The target is the two-component system alkaline phosphatase synthesis response regulator PhoP from Flavobacteriaceae, possibly a single domain of it.

Target sequence: MGKKILVVDDDPFLGEMIKDMLEWYEYDIVLSKTACDTVENSISNNVDLIILDKLISGTDGTEVCQWIRGNDETNAIPILMMTAMHEAREVCLEAGATDFISKPFEMEAFVTAVKNLTE

Starting antibody Fv, numbered sequentially along each chain: VH: QVQLVQSGAEVKKPGSSVKVSCKASGGIFSDYIIIWVRQAPGQGLEWMGRILVLVGSTNYAQKFQGRVTITADKSTTTAYMELSSLRSEDTAVYYCARISFSYPHYIYSDWGQGTLVTVSS VL: DIQMTQSPSTLSASVGDRVTITCRASQSIDNYLAWYQQKPGKAPKLLIYKASNLQSGVPSRFSGSGSGTEFTLTISSLQPDDFATYYCQQQYYPTSTFGQGTKLEIK

Computed backbone of the complex, before any changes:
């Protein structure tokens, strides 16, 4: 049984591909298409990592970071942000993200980033 | 520039199997999702399945579940589709196509040239 | 697997005409729909992705619209090169599906 990861992304195909890939590395994956329930899902599933898209159905992922950091039960959970722009690093980190990865990304680089945040 | 080159045409008997290859060049093969699509003569396109090359995870259309096996060999940058228990209805042109893992567009912009498989009794 | 139904099955038109092809999904697929053009003996060519986004290199006379279960492909002024078969494809569910195709023929 591996670490539990919450993936928050409104793109259902990418979410399923991430789930398939990370489950091969023995992670336990919870998918969510919506931003507003991220804190609740993090608590109820006892997640070890949140992977978060910068834009989720019109919601800015930096706001979600702030919600996570503002809750006593979730404020220490590592957050990996997926962003379309490499230069968004400072914005992501200032909002409370632990790390970020820019699209387009290679699968091996993505897995490495996840491992670094769960080990 | 990604290119997908498929193996040549095949003639098969009912009940046998066929394995079609799809050699990729350009780009990073382990980052690909390879999709197989077929088209019977005079008919439409039919999605068969896909493989996530890095880890080998597959997903198949219900119609082909149990008869199709999609694999990939990272060392030769080649994907394979094997269809077993062939029937005359399996006569079709078989295409491979590619999308990248991280493109949210799901663009099937690179297609192989097609492989005609003829199943005759 | 989800069903994708195109209409009409065959469409006859003249150069310069405006043509519209429709695609209906059996369940909502939001906007995860692609349109392809295919000529005899060739692999399909992507025209439109995510319902309305024009693929690079595709002429601007092609456009797509719709969401949920109803989608359209429009060619605003038909050119000789546009006589082909057109397919829609849903990419929302883990197993993808194509529509049965619409053959666009010269009148």

Every structure here is computed, and every effect on binding comes from a calculated interface score rather than a measurement.

## Mutant 1: VH D31S

VH Asp31, in CDR-H1, lies against target Glu106 and hydrogen-bonds to the backbone of Met107. The swap to serine is predicted to be severely damaging. No reliable binding pose emerges, but serine may be too short to maintain the backbone bond.

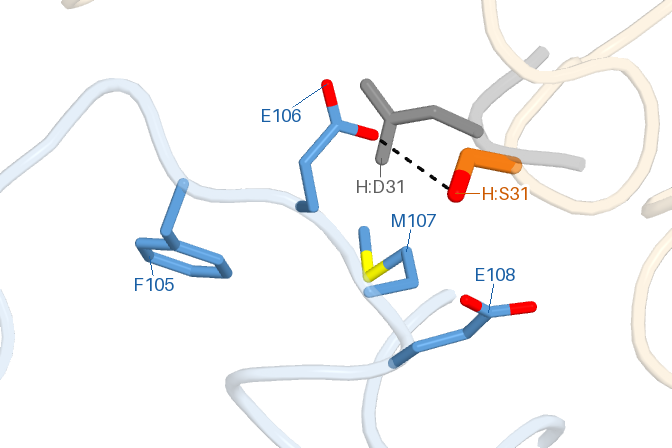
VH D31S beside target Glu106 and Met107, with the old side chain in gray, the new one in orange and target residues in blue. Dashes in these pictures mark polar contacts in a single prediction; only those that persist from model to model count as bonds in the text.

## Mutant 2: VH D31H

Histidine now takes the place of VH Asp31 beside target Glu106 and Met107. The calculation strongly disfavors it. Again the complex cannot be modelled with confidence. Since a smaller and a larger polar residue both fare badly, the site may depend on aspartate's particular shape or charge.

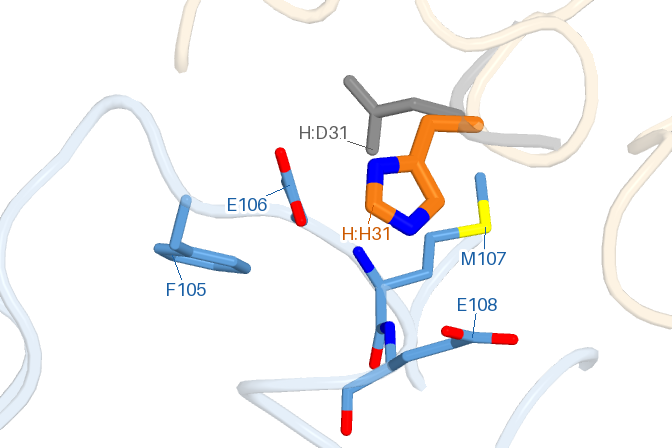
VH D31H, laid onto the earlier pose, near target Glu106 and Met107.

## Mutant 3: VH R50M and L54R

In CDR-H2, VH Arg50 touches target Met17 and forms a salt bridge with Asp20, while VH Leu54 rests on target Met21, Met107 and Glu108. Swapping them for methionine and arginine gives a mutant far inferior by the score. Its pose is uncertain. Losing the charge pair or placing a charge among methionines could each be responsible.

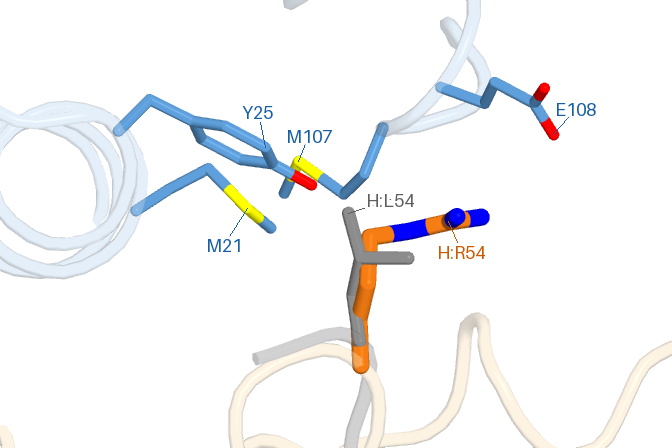
VH L54R with target Met21, Tyr25, Met107 and Glu108.

## Mutant 4: VH L54R and F101Q

The same VH Leu54 swap is paired with glutamine in place of VH Phe101, a CDR-H3 residue contacting target Leu14, Met17, Ile18, Met21, Phe105 and Met107. The pair is heavily disfavored by the calculation and yields no dependable pose. Both swaps bring polar groups to a largely nonpolar surface, a plausible cost that cannot be assigned to either alone.

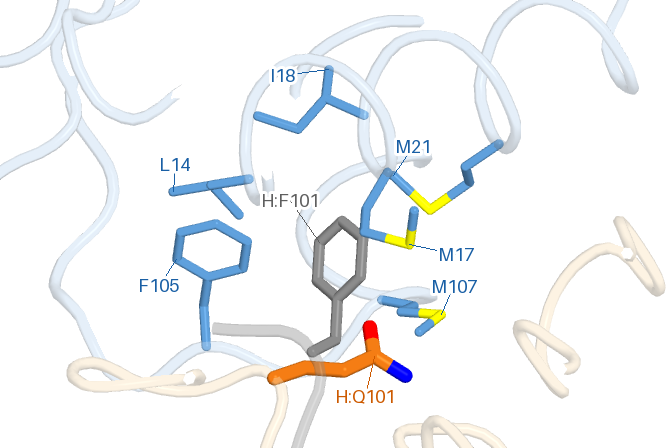
VH F101Q, laid onto the earlier pose, among target Leu14, Met17, Ile18, Met21, Phe105 and Met107.

## Mutant 5: VH R50N

VH Arg50, the partner of target Asp20 and Met17, changes on its own to asparagine. This swap is predicted to be damaging. VH Asn50 makes no consistent contact, and VH Phe101 loses target Leu14, Met17 and Ile18. New contacts, including a hydrogen bond from VH Asn59 to target Asp20, apparently cannot replace the salt bridge and lost packing.

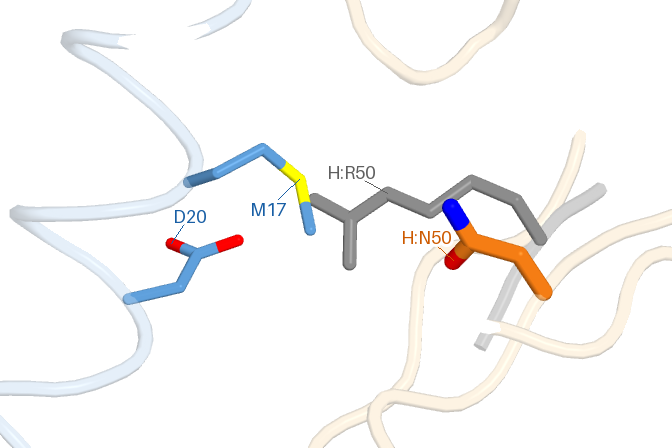
VH R50N with target Met17 and Asp20.

## Mutant 6: VH D31L and F101Y

Leucine replaces VH Asp31, which bonds to the target Met107 backbone, and tyrosine replaces VH Phe101 in its nonpolar patch. By the score, the result is greatly inferior, and the starting design remains the running best. There is no trustworthy pose to inspect. Leucine's side chain cannot hydrogen-bond, and tyrosine's hydroxyl may be awkward to bury, so either could contribute.

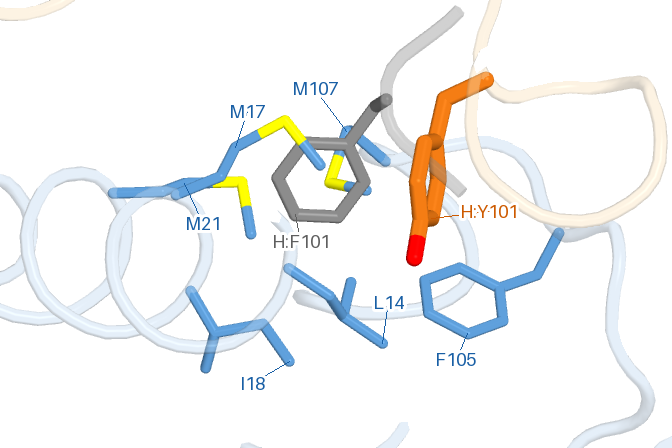
VH F101Y among target Leu14, Met17, Ile18, Met21, Phe105 and Met107.

## Mutant 7: VH S30T and L54I

VH Ser30, in CDR-H1, grazes target Met107 and becomes threonine. VH Leu54, against target Met21, Met107 and Glu108, becomes isoleucine. The pair is predicted to be advantageous, and both swaps enter the running best.

VH Ile54 keeps the same partners, VH Thr30 brushes target Met107 and Glu108, and VH Ser102 loses its contact with target Pro104 and its bond to the Phe105 backbone. Beta-branched side chains may steady these loops, but the contacts do not explain the gain or separate the swaps.

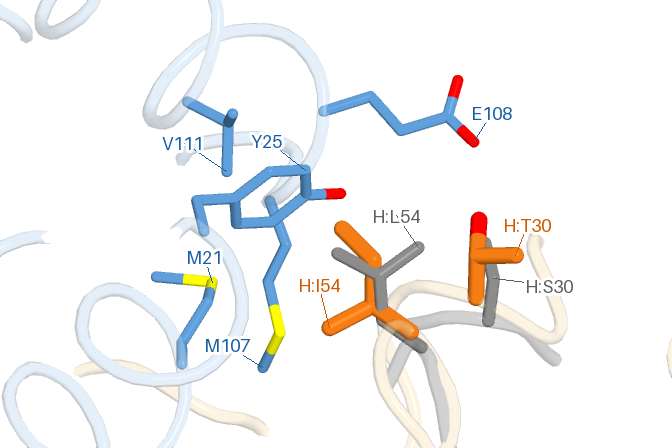
VH L54I and S30T with target Met21, Tyr25, Met107, Glu108 and Val111.

## Mutant 8: VH D31N and I54L

VH Asp31, beside target Glu106 and Met107, becomes asparagine, while VH Ile54, on target Met21, Met107 and Glu108, reverts to leucine. The calculation disfavors this combination by a wide margin. VH Asn31 retains its contacts, including the backbone bond, whereas VH Leu54 loses target Met21. A neutral amide may accept that bond more weakly than a carboxylate, although the reversion could share the blame.

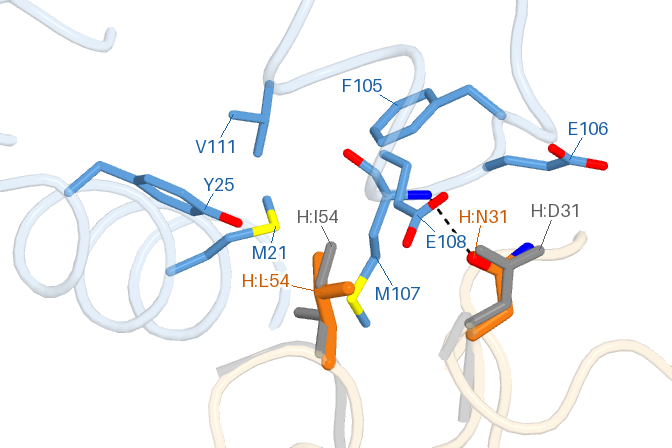
VH I54L and D31N with target Met21, Glu106, Met107 and Glu108.

## Mutant 9: VH R50D

Aspartate reverses the charge of VH Arg50, which meets target Met17 and Asp20. The mutant is inferior by the score. VH Asp50 has no lasting contact, and VH Ile33 loses target Met17. As with asparagine, the missing salt bridge is a likely cause, here perhaps joined by repulsion from target Asp20.

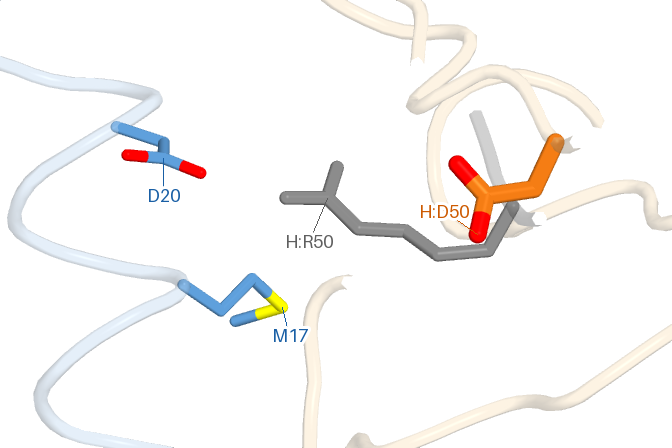
VH R50D with target Met17 and Asp20.

## Mutant 10: VH V55F

VH Val55, in CDR-H2, nestles against target Met21, Trp24 and Tyr25 in the running best. Phenylalanine here is predicted to be highly damaging. The antibody can no longer be placed reliably, possibly because the ring is too large for a space that valine already fills.

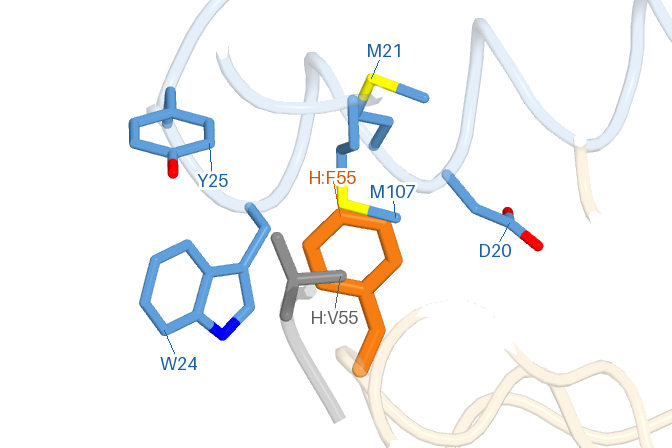
VH V55F near target Met21, Trp24 and Tyr25.

## Mutant 11: VH S57P

VH Ser57, further along CDR-H2, only skims target Asp20. The swap to proline is strongly disfavored by the calculation. The same faint contact persists, so the contacts offer no explanation. Proline restricts the backbone and removes its amide hydrogen, which may strain the loop.

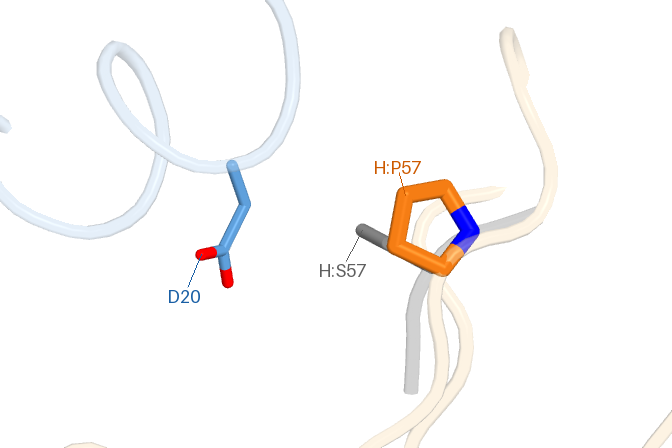
VH S57P beside target Asp20.

## Mutant 12: VH S57V

Valine next replaces VH Ser57 at the edge of target Asp20. It is predicted to be tolerated, scoring about the same, and the running best keeps serine. VH Val57 sits against target Asp20 and Trp24. The benefit of touching the aromatic ring may be offset by shielding a carboxylate from water.

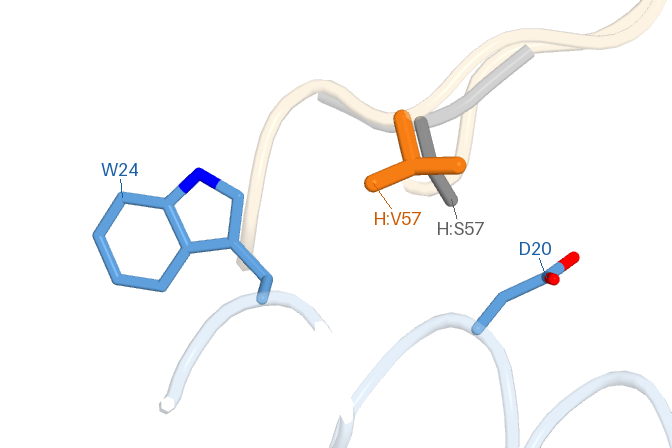
VH S57V with target Asp20 and Trp24.

## Mutant 13: VH F101T

VH Phe101, which now contacts target Met17, Phe105 and Met107, is swapped for the much smaller threonine. The calculation favors this mutant, and it becomes the running best.

VH Thr101 has no stable target contact, but the light chain engages differently. VL Tyr32 hydrogen-bonds to target Asp11 and VL Tyr93 meets target Phe13 and Glu16, while VL Tyr92 loses its bond to target Lys33 and VL Pro94 leaves target Glu16. Removing the ring may let the antibody settle more favorably. The earlier glutamine and tyrosine came with other swaps, so they never established a need for phenylalanine.

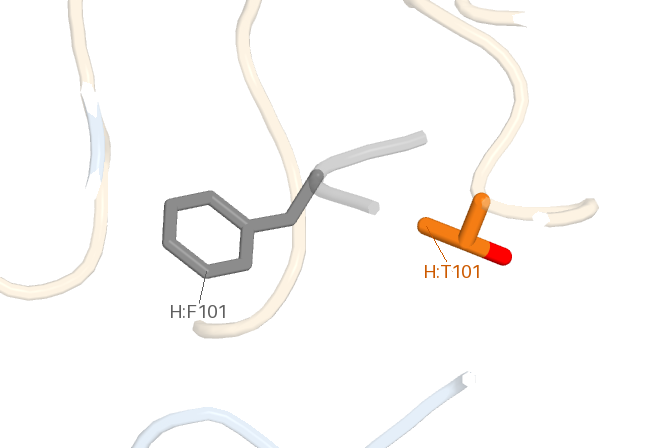
VH F101T, with the old binder laid onto the new pose and no target residue close enough to draw.

## Mutant 14: VH V55I

Isoleucine adds one carbon to VH Val55, still against target Met21, Trp24 and Tyr25. The score rates this mutant inferior. VH Ile55 keeps those partners and adds target Asp20, but VH Ile33 loses target Met17 and VH Leu52 loses target Met21. Together with the phenylalanine result, this suggests that extra bulk lifts neighboring residues off the target helix.

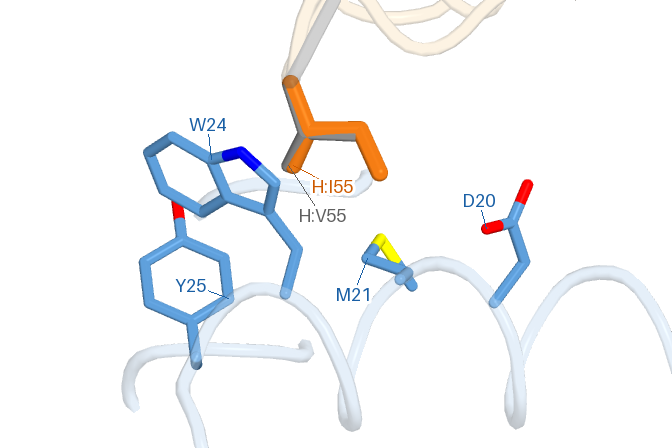
VH V55I with target Asp20, Met21, Trp24 and Tyr25.

## Mutant 15: VL P94Y

VL Pro94, in CDR-L3, has no consistent target contact in the running best. Swapping it for tyrosine is predicted to be advantageous, and the swap is carried forward. VL Tyr94 reaches target Glu16, although VH Tyr106 and VL Tyr32 lose their hydrogen bonds to target Asp11. Packing the ring against the helix may be worth more than those bonds, or removing proline may relax the loop.

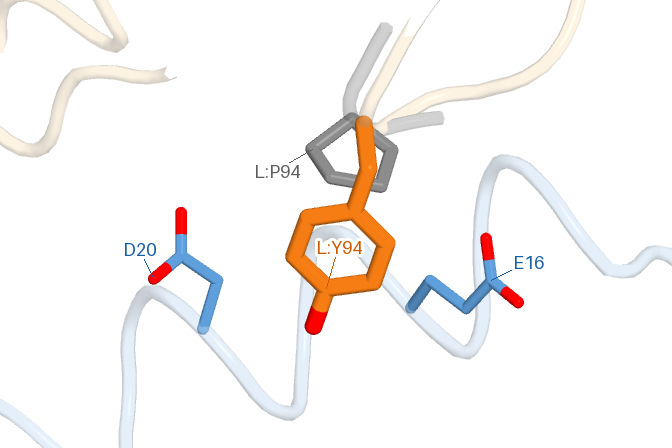
VL P94Y with target Glu16 and Asp20.

## Mutant 16: VH I33V and VL Y93I

VH Ile33, in CDR-H1, touches target Phe13 and Met17 and is shortened to valine. Isoleucine replaces VL Tyr93, which spans target Phe13, Glu16, Met17 and Asp20 and hydrogen-bonds to the last. The mutant is far inferior by the score.

VH Val33 only brushes target Met17, and VL Ile93 makes no steady contact. Gains by VH Tyr106 on target Asp11 and VL Tyr92 on target Pro12 seem too small to compensate. Both swaps withdraw packing from the same helix, and their effects cannot be separated.

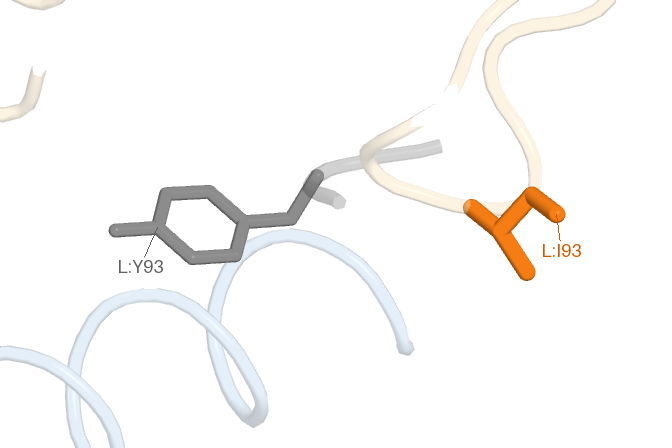
VL Y93I, with the old binder laid onto the new pose and no target residue near enough to show.

## The final design

The overall best is mutant 15, which carries VH S30T, L54I and F101T with VL P94Y. It is far superior to the start by the score, and its interface is modelled with confidence.

Final sequence: VH: QVQLVQSGAEVKKPGSSVKVSCKASGGIFTDYIIIWVRQAPGQGLEWMGRILVIVGSTNYAQKFQGRVTITADKSTTTAYMELSSLRSEDTAVYYCARISTSYPHYIYSDWGQGTLVTVSS VL: DIQMTQSPSTLSASVGDRVTITCRASQSIDNYLAWYQQKPGKAPKLLIYKASNLQSGVPSRFSGSGSGTEFTLTISSLQPDDFATYYCQQQYYYTSTFGQGTKLEIK

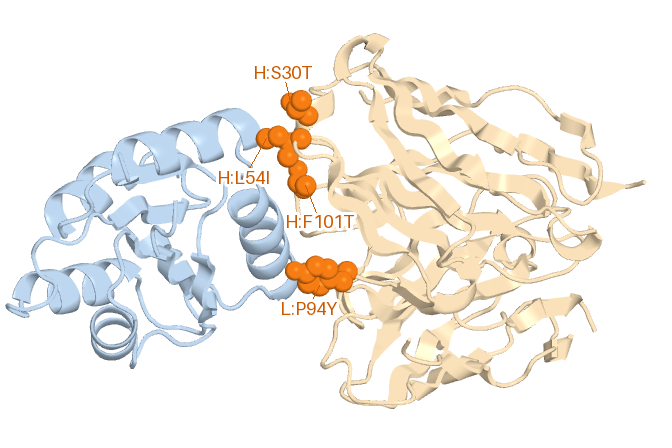
The whole final complex, with the target pale blue, the binder pale orange and side chains that differ from the start as orange spheres.

The predictions favor closely fitted nonpolar side chains on the target's helical face. VH Ile33, Ile99 and Tyr106 gather around target Phe13, VH Leu52 and Ile54 cover target Met21 and Met107, and a compact VH Val55 meets target Trp24 and Tyr25. Tyrosines at VL 93 and 94 extend the interface over target Glu16.

They also favor two charged anchors: VH Asp31 for the target Met107 backbone, and VH Arg50 for target Asp20, which accepts further hydrogen bonds from VH Ser57 and VL Tyr93. Threonine is preferred to phenylalanine at VH 101, despite touching less. By these calculations, a designer should avoid replacing either anchor, enlarging VH 55 or putting proline at VH 57. Arginine at VH 54 and trimming VH 33 and VL 93 also look unfavorable, though that evidence comes only from paired swaps.